# Side-chain changes in a minibinder against a bacterial S1/P1 nuclease

The target was a bacterial S1/P1 nuclease, from a family of enzymes that cleave nucleic acids.

Target sequence: MKTFLKALSLLLFLLLPLPSQAWNALGHMVVATIAYQHLQPTVRDKIDQFTPGFEAEYPQIKSFSQLAPWPDQLHLQRIETYSHWHYIDTPFSDDGTPLTNTIDTDNAVWAVNTIRQVIKNQHANPYERSRFLAFFIHIIGDLHQPLHTVSRLSKQHPDGDRGGNLYYIQYQNERVRLHHAWDGGLGLFEHDSSTKNAENIAATITSHYPESFFGARASDINPTHWVDEGVENAKQYVYHTPEEEPISPTYLDSGNRVIEQETALAGYRLAALLNQLLA

Starting sequence of the 70-residue minibinder: MIRDYLEEMLEEVAEFIEENDGDVSEKEVLDYLFRLYVELLARFVDQMTEEEREAAFEMYILFEYLYREV

This is the structural model for those sequences.
């Protein structure tokens, strides 16, 4: 009996879907591409010295943009502390469900504010600085995906929906998690994760939404402000598609605008932060 | 200096285990230790000697190894 129950428990665990960690790999590379293009030359030279610390163990990582998806591609996905760094579950409700959840102190905002202290320190070990830089790039991308900033409490999900991971929709004739659909950029990032594709998409996004479009928001390096924006986008746009139903063309158009603007902001703000930390 | 902070970390881990009546997994203890390590590093790297910073990096490598094993 115990052996059968253990085998059944292991089988049930294998049937659980893996939690989504971030924008997909291409989305993160787009953010990093935009950021790299806006680095001061001296900051860029310093950052280019960090990539060699990866090449010995991860020979496929040869450029700044290829650092960005590394945290999701780690076999170290078993490190629970790193998994907490991908999100901050700000609770909200729009149907009267009580807000019973609290925000864990171990979250993406805490991580950005903590690891930046190691990145900026020229005396810290260069390999350690490089690994934390890869997380920093990645987490700033995550904090601009609205579903990484919220957990919606509702009658259907009274304990929260884990950033839309429990919120299913019909997308491309398949039942998918809302979170997963947004990690693919509602199609924008559903291409192979080559440097060329990241550069082409980054050029398109920055052509539509240059720094001047955002004004002072493009240089706003306060992660709490980014979370507030994510919460507002979640309330106004992301959840405006009923559970279990097909998304509409209007939803897709609004979502694509939010995704392009948030991707651009992530790149601009990441550059602003790195220019400040490494000047 | 770093010895005092490592002793504080060990005391906090002991309290964490005690508060859970010893009902913690190896991974939960490792996660708690790694979080404390990151906070220690972030707070005090400027005050460490070069030898202490090298020791801190060796701990980071040990954490990576231990995480692969659990």
């Amino acid at each position: 009996m115990k052996t059968f129950l253990k085998a059944l428990s292991l089988l049930l665990f294998l049937l659980l879907p893996l939690p989504s960690q971030a924008w997909n790999a291409l989305g993160h590379m787009v953010v990093a591409t935009i950021a790299y293009q806006h680095l001061q030359p001296t900051v860029r030279d310093k950052i280019d010295q960090f990539t060699p610390g990866f090449e010995a163990e991860y020979p496929q990582i040869k450029s700044f943009s290829q650092l960005a998806p590394w945290p999701d591609q780690l076999h170290l996905q078993r490190i629970e502390t790193y998994s907490h760094w991908h999100y901050i579950d700000t609770p909200f409700s729009d149907d009267g469900t009580p807000l019973t959840n609290t925000i864990d102190t171990d979250n993406a905002v805490w991580a950005v504010n903590t690891i930046r202290q190691v990145i900026k320190n020229q005396h810290a070990n260069p390999y350690e600085r490089s690994r934390f830089l890869a997380f920093f790039i990645h987490i700033i991308g995550d904090l601009h995906q609205p579903l990484h900033t919220v957990s919606r409490l509702s009658k259907q999900h009274p304990d929260g929906d884990r950033g839309g991971n429990l919120y299913y929709i019909q997308y491309q004739n398949e039942r998918v998690r809302l979170h997963h659909a947004w990690d693919g950029g509602l199609g924008l990032f559903e291409h192979d994760s080559s440097t060329k594709n990241a550069e082409n998409i980054a050029a398109t996004i920055t052509s539509h939404y240059p720094e001047s479009f955002f004004g002072a928001r493009a240089s706003d390096i306060n992660p709490t402000h980014w979370v507030d924006e994510g919460v507002e986008n979640a309330k106004q746009y992301v959840y405006h598609t009923p559970e279990e139903e097909p998304i509409s063309p209007t939803y897709l158009d609004s979502g694509n605008r939010v995704i392009e603007q948030e991707t651009a902001l992530a790149g601009y703000r990441l550059a602003a932060l790195l220019n400040q930390l490494l000047a | 200096m770093i010895r005092d902070y490592l002793e504080e970390m060990l005391e906090e881990v002991a309290e964490f285990i005690e508060e859970n009546d010893g009902d913690v997994s190896e991974k939960e203890v490792l996660d708690y230790l790694f979080r404390l390590y990151v906070e220690l590093l972030a707070r005090f790297v400027d005050q460490m000697t070069e030898e202490e910073r090298e020791a801190a990096f060796e701990m980071y490598i040990l954490f990576e190894y231990l995480y692969r094993e659990v």

The target site combined a loop from Arg78 to Tyr82, a helical surface bearing Trp85, Trp110, Val118 and Phe132, and a more polar stretch including Asn121, Asn125, Glu128 and Arg131. The binder met it with its second and third helices.

All structures and binding effects described here were predicted by computation, and none was measured. Each mutant was compared with its parent, the best design up to that point.

## Phenylalanine 34 to arginine

The binder's Phe34, on helix 2, rested against target Thr81 and Tyr82. Changing it to arginine was computed to be strongly unfavorable, and the parent was kept. No reliable bound arrangement emerged, possibly because a flexible, charged side chain could not replace a flat ring against this loop.

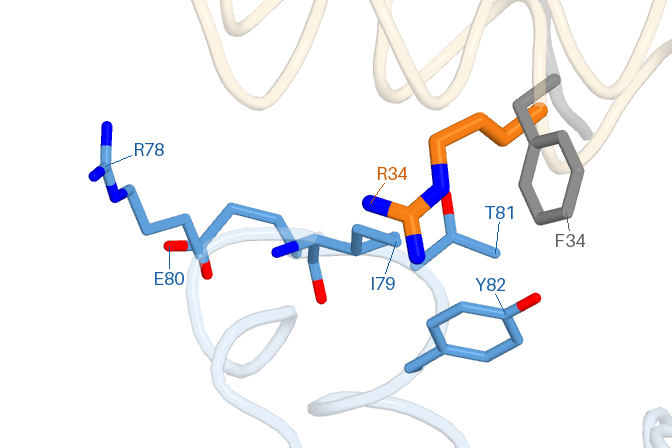
Phenylalanine 34 to arginine, with the old side chain in gray, the new one in orange and target residues Arg78 through Tyr82 in blue. Here and below, any dashes link polar atoms that lie close in one sampled model; the discussion ignores those that don't recur across predictions.

## Isoleucine 61 to tyrosine and glutamate 64 to tyrosine

On binder helix 3, Ile61 touched target Tyr127, while Glu64 lay against target Leu76, near the like-charged Glu57, and formed a salt bridge with Arg131. With tyrosine at both positions, the mutant underperformed in silico and was dropped. Its placement was uncertain, so the missing carboxylate and the added bulk were only possible explanations.

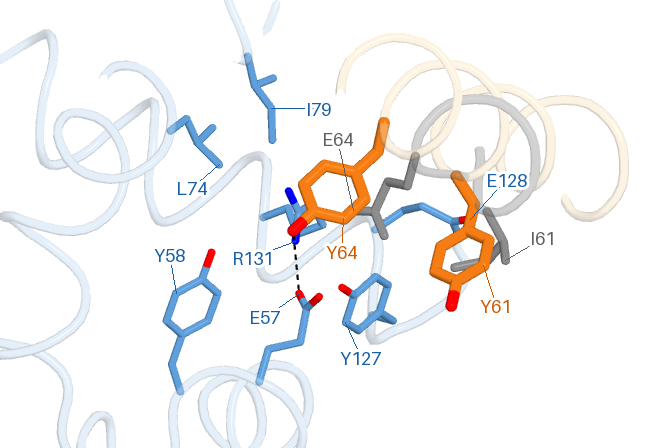
Isoleucine 61 and glutamate 64 to tyrosine, near target Glu57, Tyr127 and Arg131.

## Leucine 41 to lysine

Leu41 of binder helix 2 sat against target Val118. Lysine here was predicted to diminish binding sharply, so leucine stayed. The mutant could not be placed with confidence. A likely cost was burying a charge against a nonpolar surface.

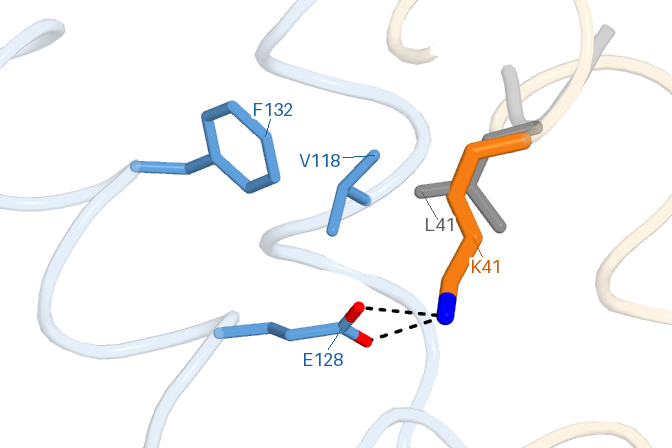
Leucine 41 to lysine, beside target Val118, Glu128 and Phe132.

## Arginine 53 to tryptophan and arginine 68 to lysine

Both changes fell on binder helix 3. Arg53 touched target His123 and hydrogen-bonded to its backbone, and Arg68 formed a salt bridge with target Glu57. The pair gave a large predicted gain, and this mutant became the parent.

Trp53 lay across target Ala124, Asn125 and Glu128, whereas Lys68 only grazed Gln77 and Arg78. The binder also shifted, bringing its Phe34, Val38 and Leu41 against target Trp85, Trp110 and Phe132, respectively. Its Tyr37 lost a hydrogen bond to target Glu128, and its Phe57 left Asn125 and Glu128. The broad indole and better seating of helix 2 plausibly outweighed those losses, though neither change was tested alone.

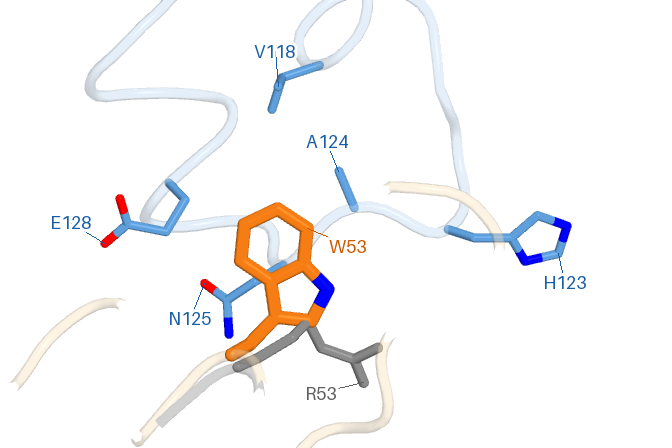
Arginine 53 to tryptophan, with target His123, Ala124, Asn125 and Glu128.

## Valine 38 to tyrosine and tryptophan 53 to isoleucine

In the parent, Val38 on helix 2 nestled against target Trp85 and Trp110, and Trp53 covered target Ala124, Asn125 and Glu128. The mutant carrying Tyr38 and Ile53 was expected to be a much weaker binder and was discarded. It gave no dependable complex. Tyrosine may have crowded the target tryptophans, isoleucine may have covered too little surface, or both.

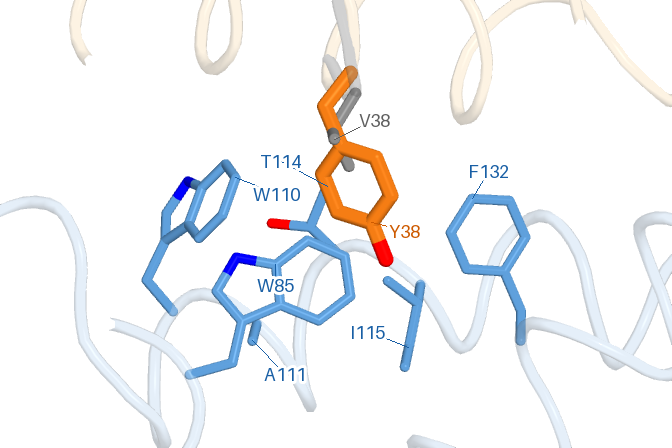
Valine 38 to tyrosine, among target Trp85, Trp110, Thr114 and Phe132.

## Phenylalanine 34 to valine

By now the binder's Phe34 contacted target Trp85 as well as Thr81 and Tyr82. Substituting valine brought a large predicted loss, leaving the parent in place. No trustworthy binding geometry was found. Since both valine and arginine fared badly, the position probably needed the ring's size and shape as well as its nonpolar character.

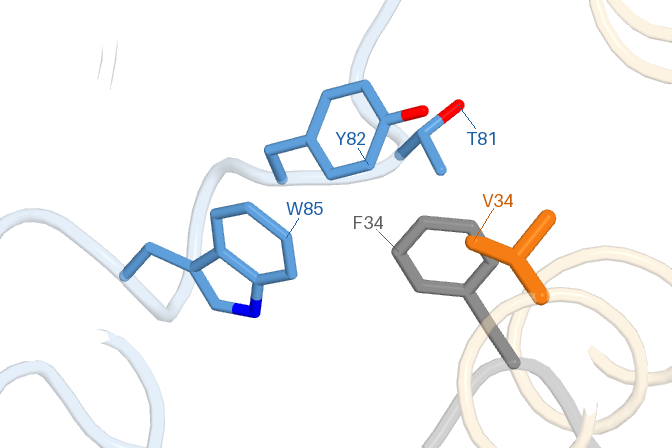
Phenylalanine 34 to valine, next to target Thr81, Tyr82 and Trp85.

## Arginine 35 to isoleucine and glutamate 39 to alanine

On binder helix 2, Arg35 touched target Asp106 and Trp110, and Glu39 both leaned on Trp110 and hydrogen-bonded to it. Replacing them with isoleucine and alanine was computed to be highly unfavorable, and neither change was kept. With no credible bound structure, the cause remained unclear, but shorter nonpolar side chains may have stripped Trp110 of both packing and a polar partner.

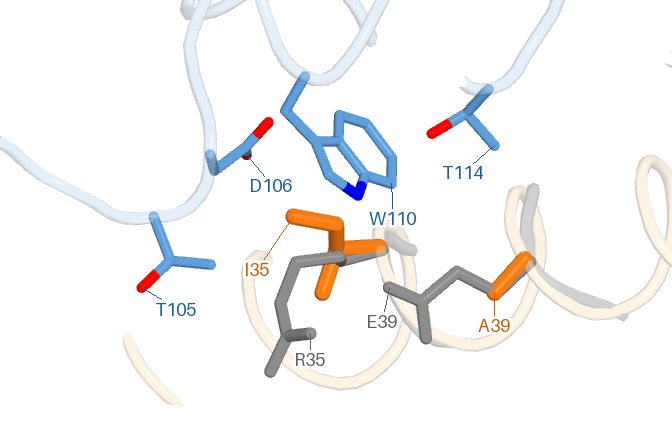
Arginine 35 to isoleucine and glutamate 39 to alanine, with target Thr105, Asp106, Trp110 and Thr114.

## Glutamate 39 to glutamine

This change swapped the carboxylate of binder Glu39, the hydrogen-bond partner of target Trp110, for a similarly sized amide. The mutant underperformed the parent in silico, so glutamate remained. Gln39 still touched Trp110 but lacked the hydrogen bond, suggesting that the charged carboxylate was the better acceptor for the indole NH.

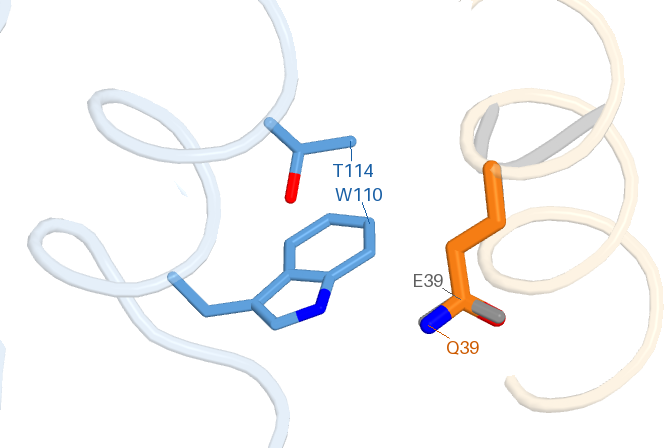
Glutamate 39 to glutamine, beside target Trp110 and Thr114.

## Tyrosine 60 to arginine

Tyr60 on binder helix 3 hydrogen-bonded to target Thr81 and lay against Thr81, Tyr82 and Arg131. Arginine in its place was predicted to boost binding and was carried forward.

Arg60 formed a salt bridge with target Glu128 while staying against Arg131. The binder's Phe57 regained target Asn125 and Glu128, and its Glu64 picked up a hydrogen bond to Tyr82. These additions apparently more than paid for putting two positive charges close together.

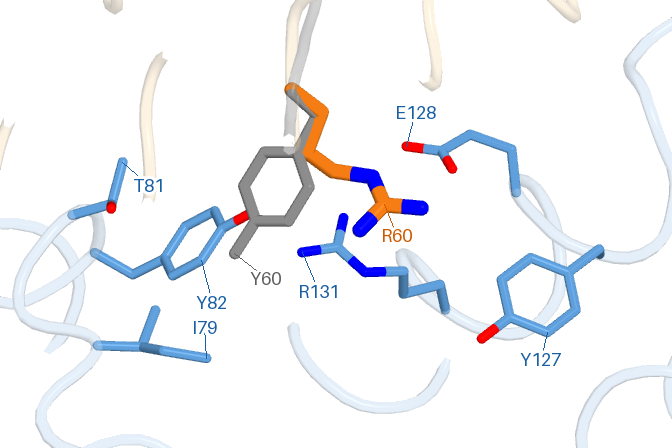
Tyrosine 60 to arginine, with target Thr81, Tyr82, Glu128 and Arg131.

## Glutamate 64 to phenylalanine and tyrosine 67 to phenylalanine

The binder's Glu64 touched target Ile79, hydrogen-bonded to Tyr82 and paired with Arg131, while its helix 3 neighbor Tyr67 rested on target Thr81. Putting phenylalanine at both positions produced a predicted loss, and the parent stood.

Phe64 contacted target Ile79, Thr81 and Tyr82, and Phe67 contacted Glu80 and Thr81. Binder Asp31 and Arg35 gained hydrogen bonds to target His84 and Thr105, but Phe57 came away from target Asn125 and Glu128, and Arg60 from Arg131. The new contacts probably failed to replace Glu64's polar interactions, although removing the Tyr67 hydroxyl may also have mattered.

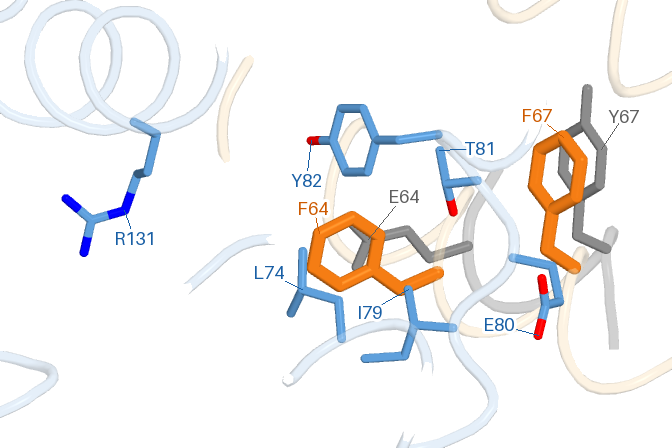
Glutamate 64 and tyrosine 67 to phenylalanine, near target Ile79 through Tyr82 and Arg131.

## Tryptophan 53 to arginine and tyrosine 67 to phenylalanine

This mutant restored the binder's original arginine where Trp53 covered target Ala124, Asn125 and Glu128, and took the hydroxyl off Tyr67, next to target Thr81. It was expected to be a weaker binder and was set aside.

Arg53 recovered its hydrogen bond to the target His123 backbone and touched Ala124, but missed Asn125 and Glu128. Phe67 kept the Thr81 contact. That pointed to the lost indole as the likelier cause, without ruling out the change at 67.

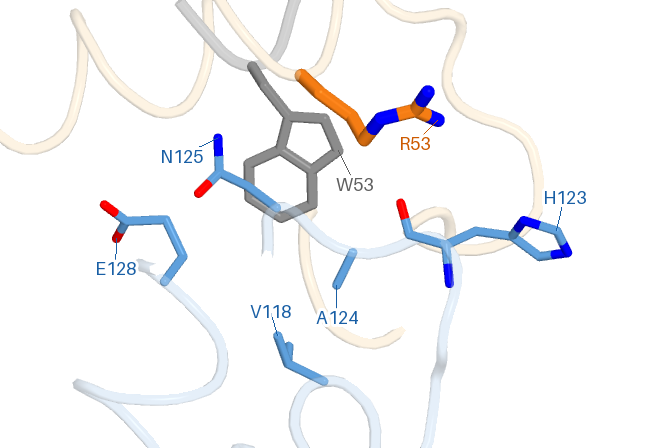
Tryptophan 53 to arginine, alongside target His123, Ala124, Asn125 and Glu128.

## Phenylalanine 34 to threonine and valine 38 to glutamate

Between them, binder Phe34 and Val38 contacted target Thr81, Tyr82, Trp85 and Trp110. Introducing threonine and glutamate was predicted to diminish binding greatly, and the parent was retained. The bound position was unresolved. Losing the ring and pushing a charge toward two tryptophans could each have disrupted this largely aromatic patch.

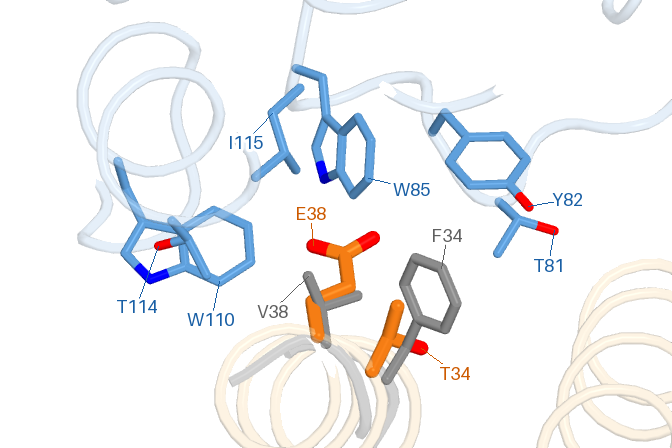
Phenylalanine 34 to threonine and valine 38 to glutamate, with target Thr81, Tyr82, Trp85 and Trp110.

## Arginine 35 to lysine and phenylalanine 57 to valine

The parent's Arg35 lay against target Trp110, and its Phe57, on helix 3, against Asn125 and Glu128. The mutant with lysine and valine outperformed it in silico and became the new parent.

Lys35 reached target Thr105 and Asp106 as well as Trp110, while Val57 kept only Glu128. Binder Asp31 gained a hydrogen bond to target His84, and Arg60 and Glu64 added packing against target Glu128 and Tyr82, respectively. Lysine may have suited the Asp106 loop better, or the smaller valine may have let helix 3 settle. Their contributions could not be separated.

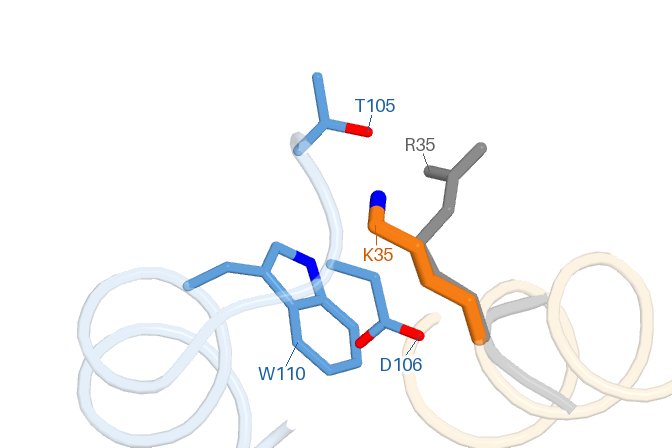
Arginine 35 to lysine, beside target Thr105, Asp106 and Trp110.

## Lysine 27 to arginine

Lys27 on binder helix 2 only brushed target Ser83 and His84. Changing it to arginine was computed to be roughly neutral, so the parent was kept. Arg27 made a hydrogen bond to target Ser83, which perhaps added little at the interface edge, where water competes for such bonds.

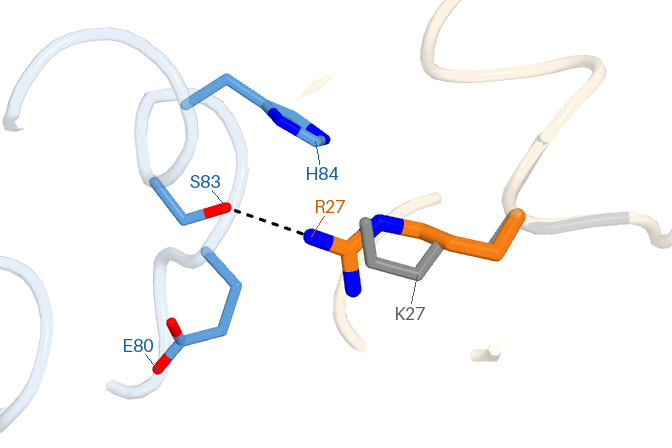
Lysine 27 to arginine, near target Glu80, Ser83 and His84.

## The best design and what this target favored

The best design carried arginine 35 to lysine, arginine 53 to tryptophan, phenylalanine 57 to valine, tyrosine 60 to arginine and arginine 68 to lysine. It had a confidently modelled interface and was expected to be a much stronger binder than the starting design.

Final sequence: MIRDYLEEMLEEVAEFIEENDGDVSEKEVLDYLFKLYVELLARFVDQMTEEEWEAAVEMRILFEYLYKEV

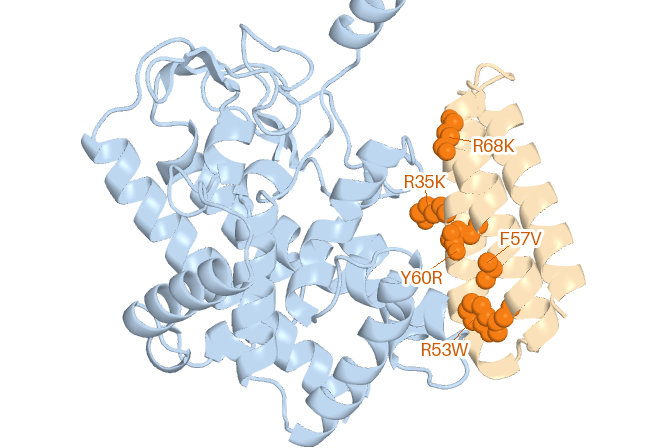
The whole final complex, with the target in pale blue, the binder in pale orange and side chains that differ from the start as orange spheres.

On binder helix 2, the predictions favored a nonpolar core: an aromatic ring at 34 against target Thr81, Tyr82 and Trp85, a compact valine at 38 against Trp85 and Trp110, and leucine at 41 against Phe132. Beside that core, they favored a long, positive side chain at 35 and a carboxylate at 39, both meeting target Trp110.

On helix 3, the preferred designs had tryptophan at 53 over target Ala124 and Asn125, plus complementary charges, with binder Arg60 pairing with target Glu128 and binder Glu64 with target Arg131. Position 57 did not need a ring.

The predictions argued most clearly against positive charge at 34 or 41, shrinking 34 and neutralizing 39. With less certainty, because those changes came in pairs, they also disfavored bulk or charge at 38 and an aromatic residue at 64.